Side-chain substitutions in an antibody Fv directed at a sawfly protein

The target, ejaculatory bulb-specific protein 3-like from Tenthredinoidea (possibly a single domain of it): MKWYSASILIALIAAVVADQKTYTDKWDNLDVTPIFRNSRLFLNYKECILGKRVTGCPQEAVELKRVIPEALSTRCAKCSDKQKDKMKDILEKICAEQPESFKEFLDRFDPTGEHRVAYEDKFGKLKGNC

The starting antibody Fv: VH: QVQLLESGAELARPGASVKLSCKASGYSFRSYFMQWVRQRPGQGLEWIGAIVLLRGTKRYSQKFKGKATLTADTSSSTASMQLSSLASEDSAVYYCARGLGHLDYWGQGTSVTVSS VL: DIQMTQSPSSLSASLGGKVTITCKANQDINENVAWYQHKPGKGPRLLIYYTYFLQSGISSRFSGSGSGRDYSFSISNLEPEDAATYYCLQYYSKHSTFGGGTKLEIK

Modelled complex:
Amino acid sequence: MKWYSASILIALIAAVVADQKTYTDKWDNLDVTPIFRNSRLFLNYKECILGKRVTGCPQEAVELKRVIPEALSTRCAKCSDKQKDKMKDILEKICAEQPESFKEFLDRFDPTGEHRVAYEDKFGKLKGNC
Amino acid sequence: QVQLLESGAELARPGASVKLSCKASGYSFRSYFMQWVRQRPGQGLEWIGAIVLLRGTKRYSQKFKGKATLTADTSSSTASMQLSSLASEDSAVYYCARGLGHLDYWGQGTSVTVSS
Amino acid sequence: DIQMTQSPSSLSASLGGKVTITCKANQDINENVAWYQHKPGKGPRLLIYYTYFLQSGISSRFSGSGSGRDYSFSISNLEPEDAATYYCLQYYSKHSTFGGGTKLEIK
């Protein structure tokens, strides 16, 4: 139960522009438990999403990195309701279980904290140690 | 749609103060930063500072600390910047802009002229 | 404060051509760069954010790239309305910083 951290990262960024203003549902049902149970696999995803590694990256991590800024700047306007719910659950789990990794993602994508303010006003405060 | 409507042009004497306003519409005003930028004649853009009401956050460029004071009023969806102790170098066009990290929507600008 | 060195300060180019403008930060800024177009008498317009994302409604003739400290912005197939001053902005720090600007003239 506390190892769902990479699922949020994947769910935040399954990117193909849909004409109906939703991101692809390709990974909506992805079980990410194995990723969090394997520290080397988790680190590979994290480094790829952060852009610290550009080779050997899974397609979902590459796509995730590419769409995070749009999702943040639009307050997830292209996210389905399922993706919004999954995003909040997973973000809260990362805050609680991987706070140093959460800080690294914030430094990369929301270094001023402005997107977090806009997110929490729309979707409610994130629970956890972040 | 997102709109930022700035107050009209200001003419002031040296040493005076002026208050510029920016009325926002089309979005959740309290959850975004309102940022302020100026451009002096013949010069580039200068970032002044930012404010959001939800967190009470105010940020100022070091150059503008003591010069600019940012406030905002949720009930009227209006952000304001007071410029004090005006001098000729404060003559510029002043912009408000909505921020989520970057500045995505801008007002039309307010001209401030400080004449001796 | 983070310094943004933008170059060139001005350039001229022909219709249908391509131009590239650069900004260099004095530290890594993790791709937190935006590009703006500014015409006299109007407010600036956001073109590109987070280095390479087009703002909604902006032509794909505009593009951006870069990483670390070094960032580039390009306009392809130049049109007369592209005559303007262009600015980069870093928004990695809580104290945003503009580059010095590039004035583009179309011949």

The modelled site was largely helical. One stretch of the target supplied Arg66, Pro69, Glu70 and Ser73, followed by Arg75 in a loop. A second ran from Asp107, Arg108 and Phe109, through a loop bearing Pro111 and Thr112, into a helix carrying Glu114, His115, Val117, Ala118, Glu120 and Asp121. The heavy chain (HC) chiefly faced this last helix, while the light chain (LC) lay over the regions around Pro69 and Arg108.

All structures and binding outcomes here are computed predictions, with no experimental measurement behind them. Antibody residues are numbered sequentially along each chain and marked HC or LC; unmarked residues belong to the target. Each variant was compared with its parent, the best design up to that point.

1. The variant carrying asparagine in place of HC Gly101 and phenylalanine in place of LC Tyr49 underperformed the parent in predicted binding. HC Gly101, in CDR-H3, had made a backbone hydrogen bond to Glu114. LC Tyr49, a framework residue, had rested against Pro69, Glu70 and Ser73 and hydrogen-bonded to the serine. The variant could not be placed reliably on the target. Crowding at the former glycine or loss of the tyrosine hydroxyl might have been responsible.

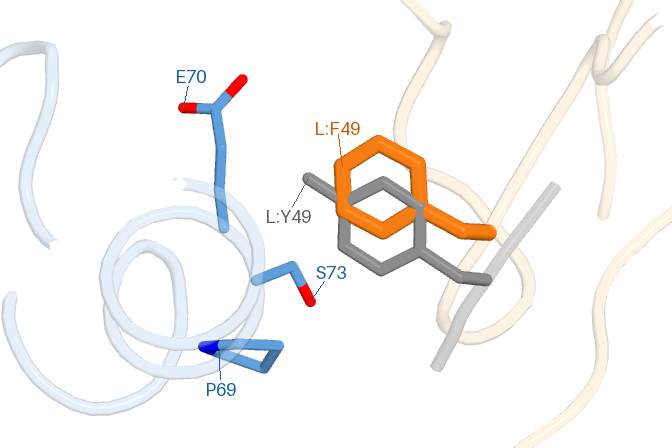
Phenylalanine in place of LC Tyr49 near Pro69, Glu70 and Ser73, with the old side chain gray, the new one orange and target residues blue. Only one of the repeated predictions is pictured each time, with dashes for its possible hydrogen bonds; only those that persist from model to model count as bonds in the text.

2. When proline was introduced in place of LC Asn30 and lysine in place of LC Glu31, predicted binding declined sharply. In the parent, these CDR-L1 residues had formed a hydrogen bond to Asp107 and a salt bridge to Arg108, respectively. No dependable pose emerged. Lysine would set a positive charge beside the arginine, and proline could constrain the loop, but their effects were not separated.

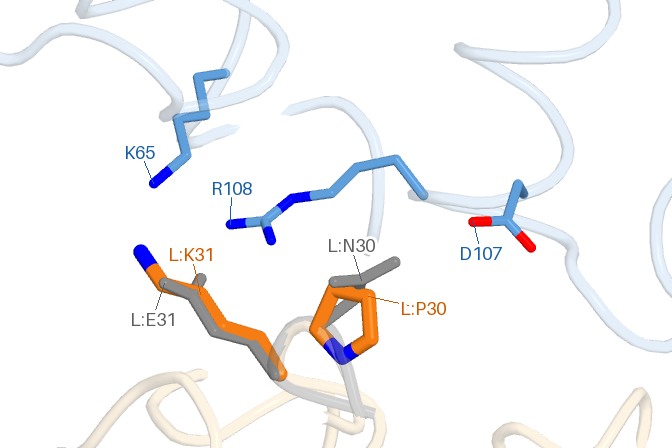
Proline in place of LC Asn30 and lysine in place of LC Glu31, laid onto the parent's pose near Lys65, Asp107 and Arg108.

3. With tyrosine in place of HC His102 and tryptophan in place of LC Tyr49, the antibody was expected to grip the target far more loosely than the parent. HC His102 of CDR-H3 had only grazed Ser73, which LC Tyr49 also contacted. Two larger rings converging on this small residue may have overfilled the space, although the variant's pose was too uncertain to show it.

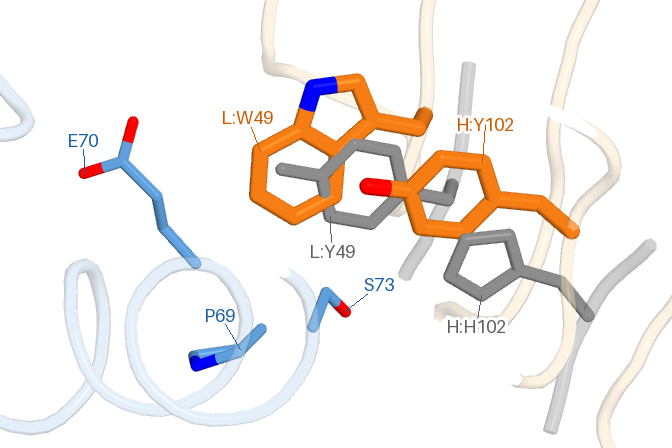
Tryptophan in place of LC Tyr49 and tyrosine in place of HC His102, near Pro69, Glu70 and Ser73.

4. The computed interaction for serine in place of HC Arg59 was much poorer than that of the parent. From CDR-H2, the arginine had both hydrogen-bonded to the backbone of Thr112 and formed a salt bridge with Glu114. Serine has neither the reach nor the charge for that double role, and the variant found no convincing pose. Because the substitution was made alone, it marked the arginine as a probable anchor.

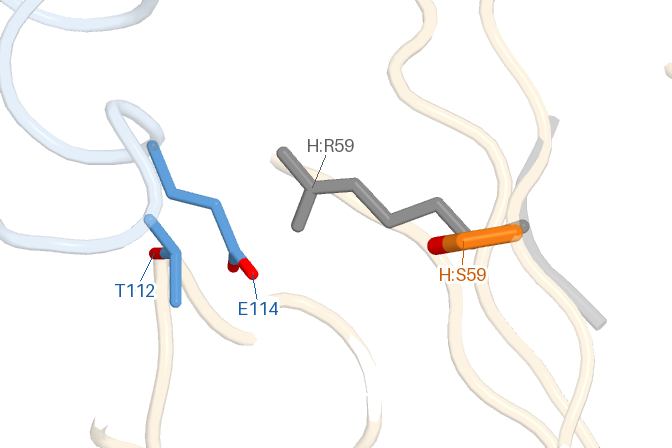
Serine in place of HC Arg59, laid onto the parent's pose beside Thr112 and Glu114.

5. With proline in place of HC Ser31 and methionine in place of LC Tyr92, predicted recognition deteriorated. The CDR-H1 serine had touched and hydrogen-bonded to Asp121. The CDR-L3 tyrosine had hydrogen-bonded to Asp107 and lain against it and Pro111. Both replacements removed a hydroxyl facing a carboxylate, a plausible cost, but the new pose was unreliable and neither could be singled out.

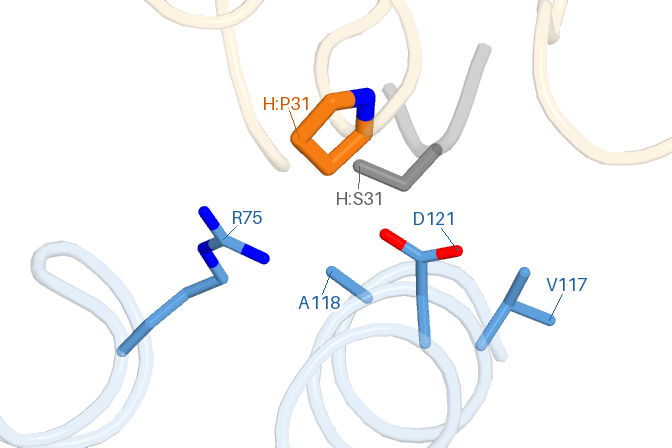
Proline in place of HC Ser31, near Arg75, Val117, Ala118 and Asp121.

6. The variant carrying isoleucine in place of HC Thr57 and leucine in place of LC Asn30 outperformed the parent in predicted binding. LC position 30 gave up its hydrogen bond to Asp107; the leucine instead leaned against Arg108 and hydrogen-bonded to it through the backbone. Arginine's long aliphatic stem can make a good partner for a nonpolar side chain. HC position 57, in CDR-H2, had no lasting target contact either way, though an indirect contribution remained possible. The gain came despite HC Leu100 losing its contact with Ala118 and its backbone hydrogen bond to His115, and LC Asn32 slipping from Pro111. Both substitutions were carried forward.

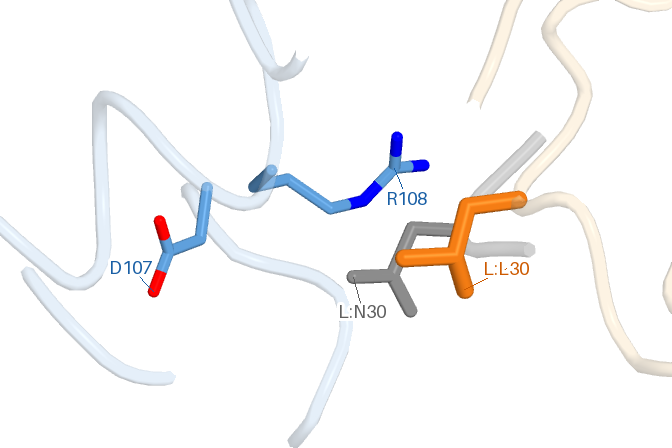
Leucine in place of LC Asn30, beside Asp107 and Arg108.

7. When histidine was introduced in place of LC Asn32, predicted binding improved. The CDR-L1 asparagine had by now only brushed Arg108 and Pro111, whereas the histidine settled against Phe109 and Pro111. A flat ring probably covered this nonpolar patch better than a small amide. Elsewhere, HC Leu54 reached Val117, and HC Leu100 recovered its backbone hydrogen bond to His115 while leaving Glu114. This variant became the parent.

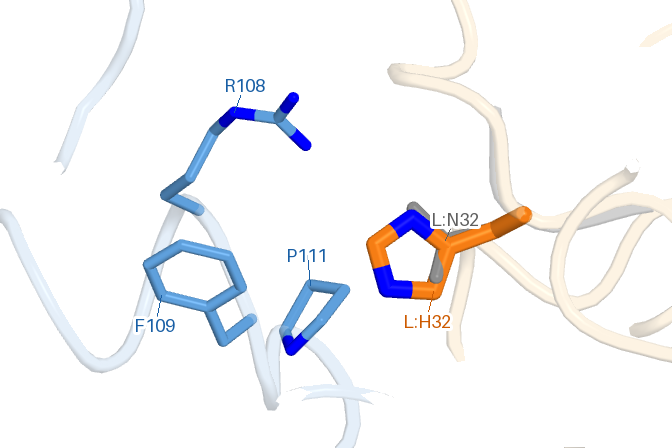
Histidine in place of LC Asn32, with Arg108, Phe109 and Pro111.

8. Once phenylalanine stood in place of both HC Leu100 and LC Ser93, the modelled grip was far looser than the parent's. The CDR-H3 leucine had fitted against Ser73 and His115, with a backbone hydrogen bond to the latter. Its replacement touched Arg75, His115 and Ala118 but lacked that bond. In CDR-L3, a glancing contact with Thr112 gave way to a ring against Pro111. Meanwhile HC Ser28 and HC Ser31 lost their hydrogen bonds to Asp121. The added bulk, at either position, may have unseated the heavy chain.

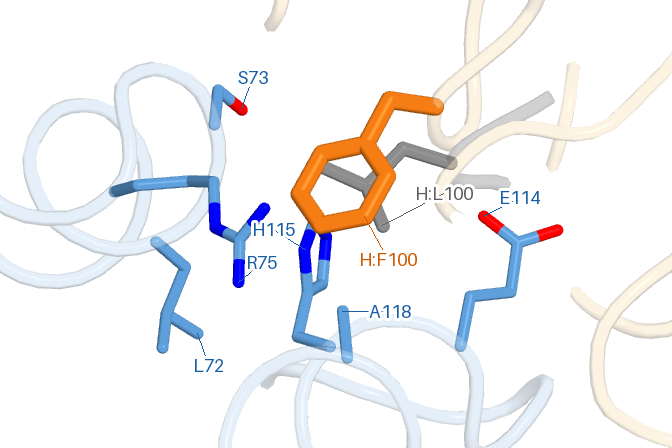
Phenylalanine in place of HC Leu100, among Leu72, Ser73, Arg75, Glu114, His115 and Ala118.

9. The computed interaction for glutamine in place of HC Tyr32 was poorer than that of the parent. The tyrosine had lain against Arg75, as aromatic rings often do with arginine, while glutamine held no persistent contact. HC Ser28 and HC Ser31 again let go of Asp121, suggesting that the ring also helped position CDR-H1. New packing of HC Arg59 against Glu114 and HC Leu100 against Ala118 did not compensate.

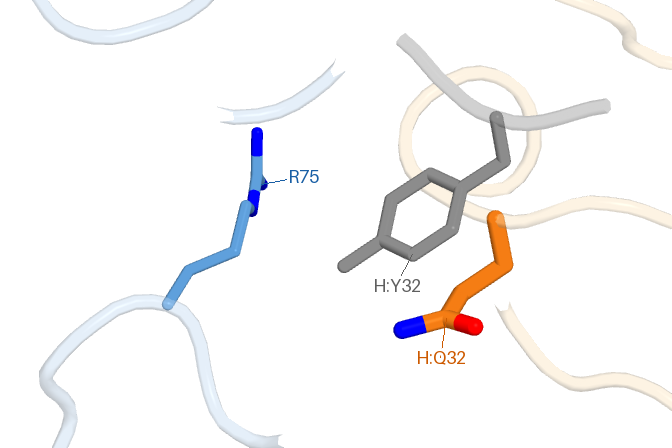
Glutamine in place of HC Tyr32, near Arg75.

10. With histidine in place of LC Tyr49, predicted recognition deteriorated. The tyrosine's packing against Ser73 was exchanged for a hydrogen bond to the same residue. HC Val52 gained contact with Val117, but LC His32 parted from Phe109. A hydrogen bond at this position was evidently not enough, and the size and shape of tyrosine may have mattered more.

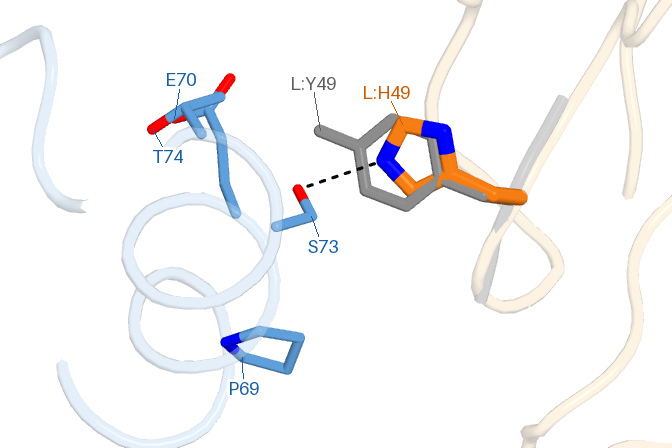
Histidine in place of LC Tyr49, near Pro69, Glu70, Ser73 and Thr74.

11. The variant carrying lysine in place of HC Arg55 and leucine in place of LC Phe53 outperformed the parent in predicted binding. The CDR-H2 arginine, paired with Glu120 in the starting design, no longer had a stable partner in the parent. Lysine lay against Val117, presumably through its methylene chain. In CDR-L2, leucine kept the phenylalanine's contacts with Pro69 and Glu70, so an aromatic ring appeared dispensable there. HC Ser31 gained a hydrogen bond to Arg75 and HC Leu100 regained Ala118, while HC Gln35 lost a hydrogen bond to Glu114. The benefit could not be apportioned, and both substitutions passed into the new parent.

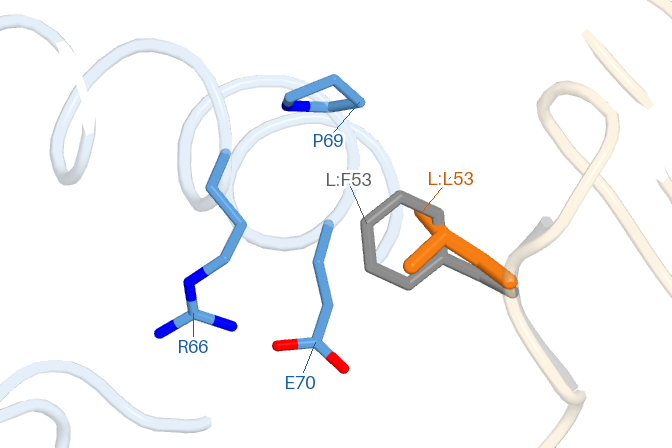
Leucine in place of LC Phe53, with Arg66, Pro69 and Glu70.

12. When tyrosine was introduced in place of HC Val52, predicted binding held steady. The CDR-H2 valine had scarcely reached Val117; the tyrosine spread over Val117, Ala118 and Asp121 and hydrogen-bonded to the aspartate. However, HC Ser28 and HC Ser31 lost their own bonds to Asp121, the latter settling against Arg75. The new contacts seemed to replace old ones without net profit, and the parent was retained.

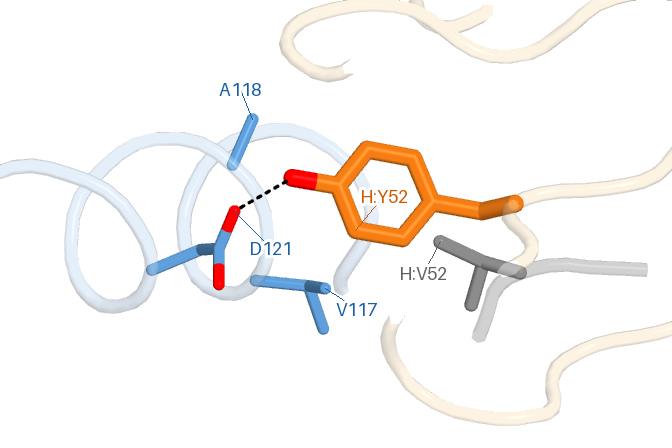
Tyrosine in place of HC Val52, with Val117, Ala118 and Asp121.

13. With tryptophan in place of LC Tyr49 and arginine in place of LC Lys94, the antibody was expected to hold the target far more loosely than the parent. Tryptophan touched Pro69 and Glu70 as well as Ser73, and the CDR-L3 arginine met Thr112 as the lysine had. Across the interface, HC Ser28 lost its hydrogen bond to Asp121, HC Ser31 its packing there, and HC Tyr32 its contact with Arg75. The larger ring may have shifted the whole Fv, which would fit variant 3, but tryptophan was never tested alone.

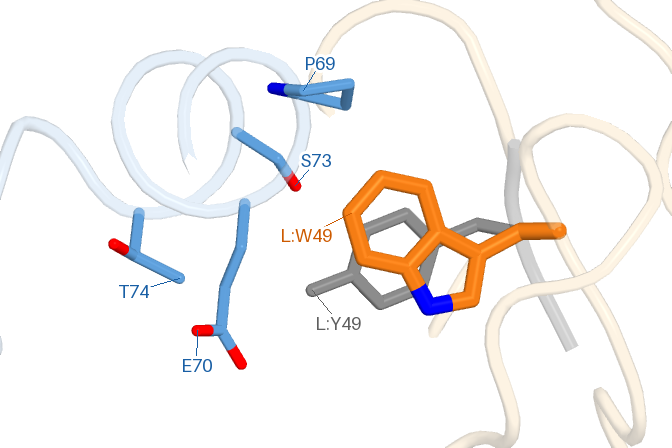
Tryptophan in place of LC Tyr49, near Pro69, Glu70, Ser73 and Thr74.

14. The computed interaction for tyrosine in place of HC Val52 together with isoleucine in place of HC Lys58 was about equal to that of the parent. This time the tyrosine engaged only Val117, and neither residue at HC position 58 had a steady target contact. HC Leu100 reached Arg75, but HC Leu54 left Val117, and the hold of HC Ser28 and HC Ser31 on Asp121 diminished. As in variant 12, the ring appeared merely to redistribute contacts, and the parent stood.

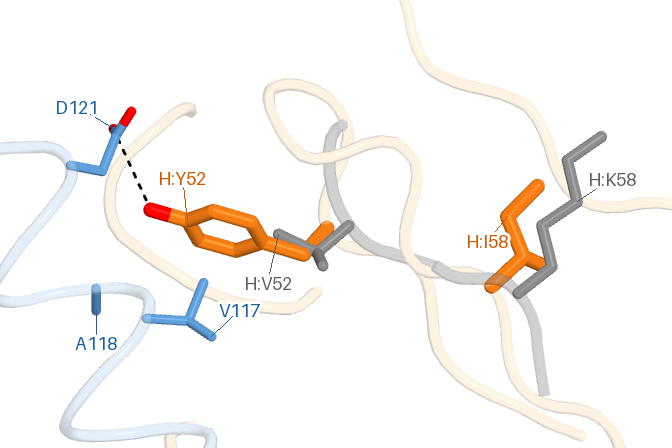
Tyrosine in place of HC Val52 and isoleucine in place of HC Lys58, near Val117, Ala118 and Asp121.

15. With tyrosine in place of HC Ser31 and threonine in place of HC Arg59, predicted recognition deteriorated severely. Like the serine, the tyrosine hydrogen-bonded to Asp121 and Arg75, though to the latter through its backbone. Threonine kept neither the arginine's bond to Thr112 nor its salt bridge with Glu114. Some packing was gained elsewhere, but HC Tyr32 left Arg75, and the hydrogen bonds from HC Ser28 to Asp121 and HC Leu100 to His115 disappeared. Given variant 4, loss of the arginine was the likelier cause, although the tyrosine may have contributed.

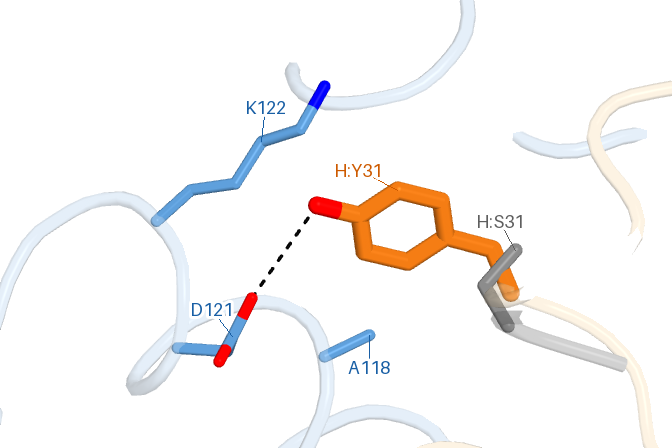
Tyrosine in place of HC Ser31, with the parent laid onto the variant's pose near Ala118, Asp121 and Lys122.

The best design was variant 11, which combined HC Lys55 and HC Ile57 with LC Leu30, LC His32 and LC Leu53. Its interface was modelled with confidence, and its predicted binding was far better than that of the starting antibody.

Its sequence: VH: QVQLLESGAELARPGASVKLSCKASGYSFRSYFMQWVRQRPGQGLEWIGAIVLLKGIKRYSQKFKGKATLTADTSSSTASMQLSSLASEDSAVYYCARGLGHLDYWGQGTSVTVSS VL: DIQMTQSPSSLSASLGGKVTITCKANQDILEHVAWYQHKPGKGPRLLIYYTYLLQSGISSRFSGSGSGRDYSFSISNLEPEDAATYYCLQYYSKHSTFGGGTKLEIK

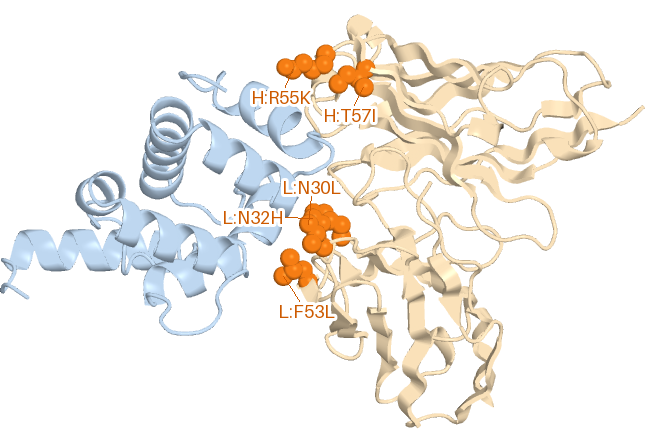
The whole final complex, with the target pale blue, the antibody pale orange and side chains that differ from the start as orange spheres.

Against this target, the predictions favored polar anchors flanked by moderately sized packing residues. The clearest anchor was a long, positively charged side chain, HC Arg59, spanning Glu114 and the Thr112 backbone. The best design also kept opposite charges at HC Arg30 with Asp121 and LC Glu31 with Arg108, small hydroxyl groups at HC Ser28 and HC Ser31 around Asp121, and backbone hydrogen bonds from HC Leu100 and HC Gly101 to His115 and Glu114.

For packing, single substitutions supported tyrosine at HC position 32 against Arg75, histidine at LC position 32 against Phe109 and Pro111, and tyrosine over histidine at LC position 49 against Ser73. Leucine at LC positions 30 and 53 and lysine at HC position 55 suited Arg108, Pro69 and Val117, respectively, though each was tested only alongside another change.

The predictions disfavored shortening HC Arg59 or removing the ring of HC Tyr32. On the weaker evidence of paired substitutions, they also argued against proline at HC position 31 or LC position 30, a positive charge facing Arg108, and larger rings at HC position 100 or LC position 49. Added contacts brought no predicted benefit when they came at the expense of the CDR-H1 hold on Asp121.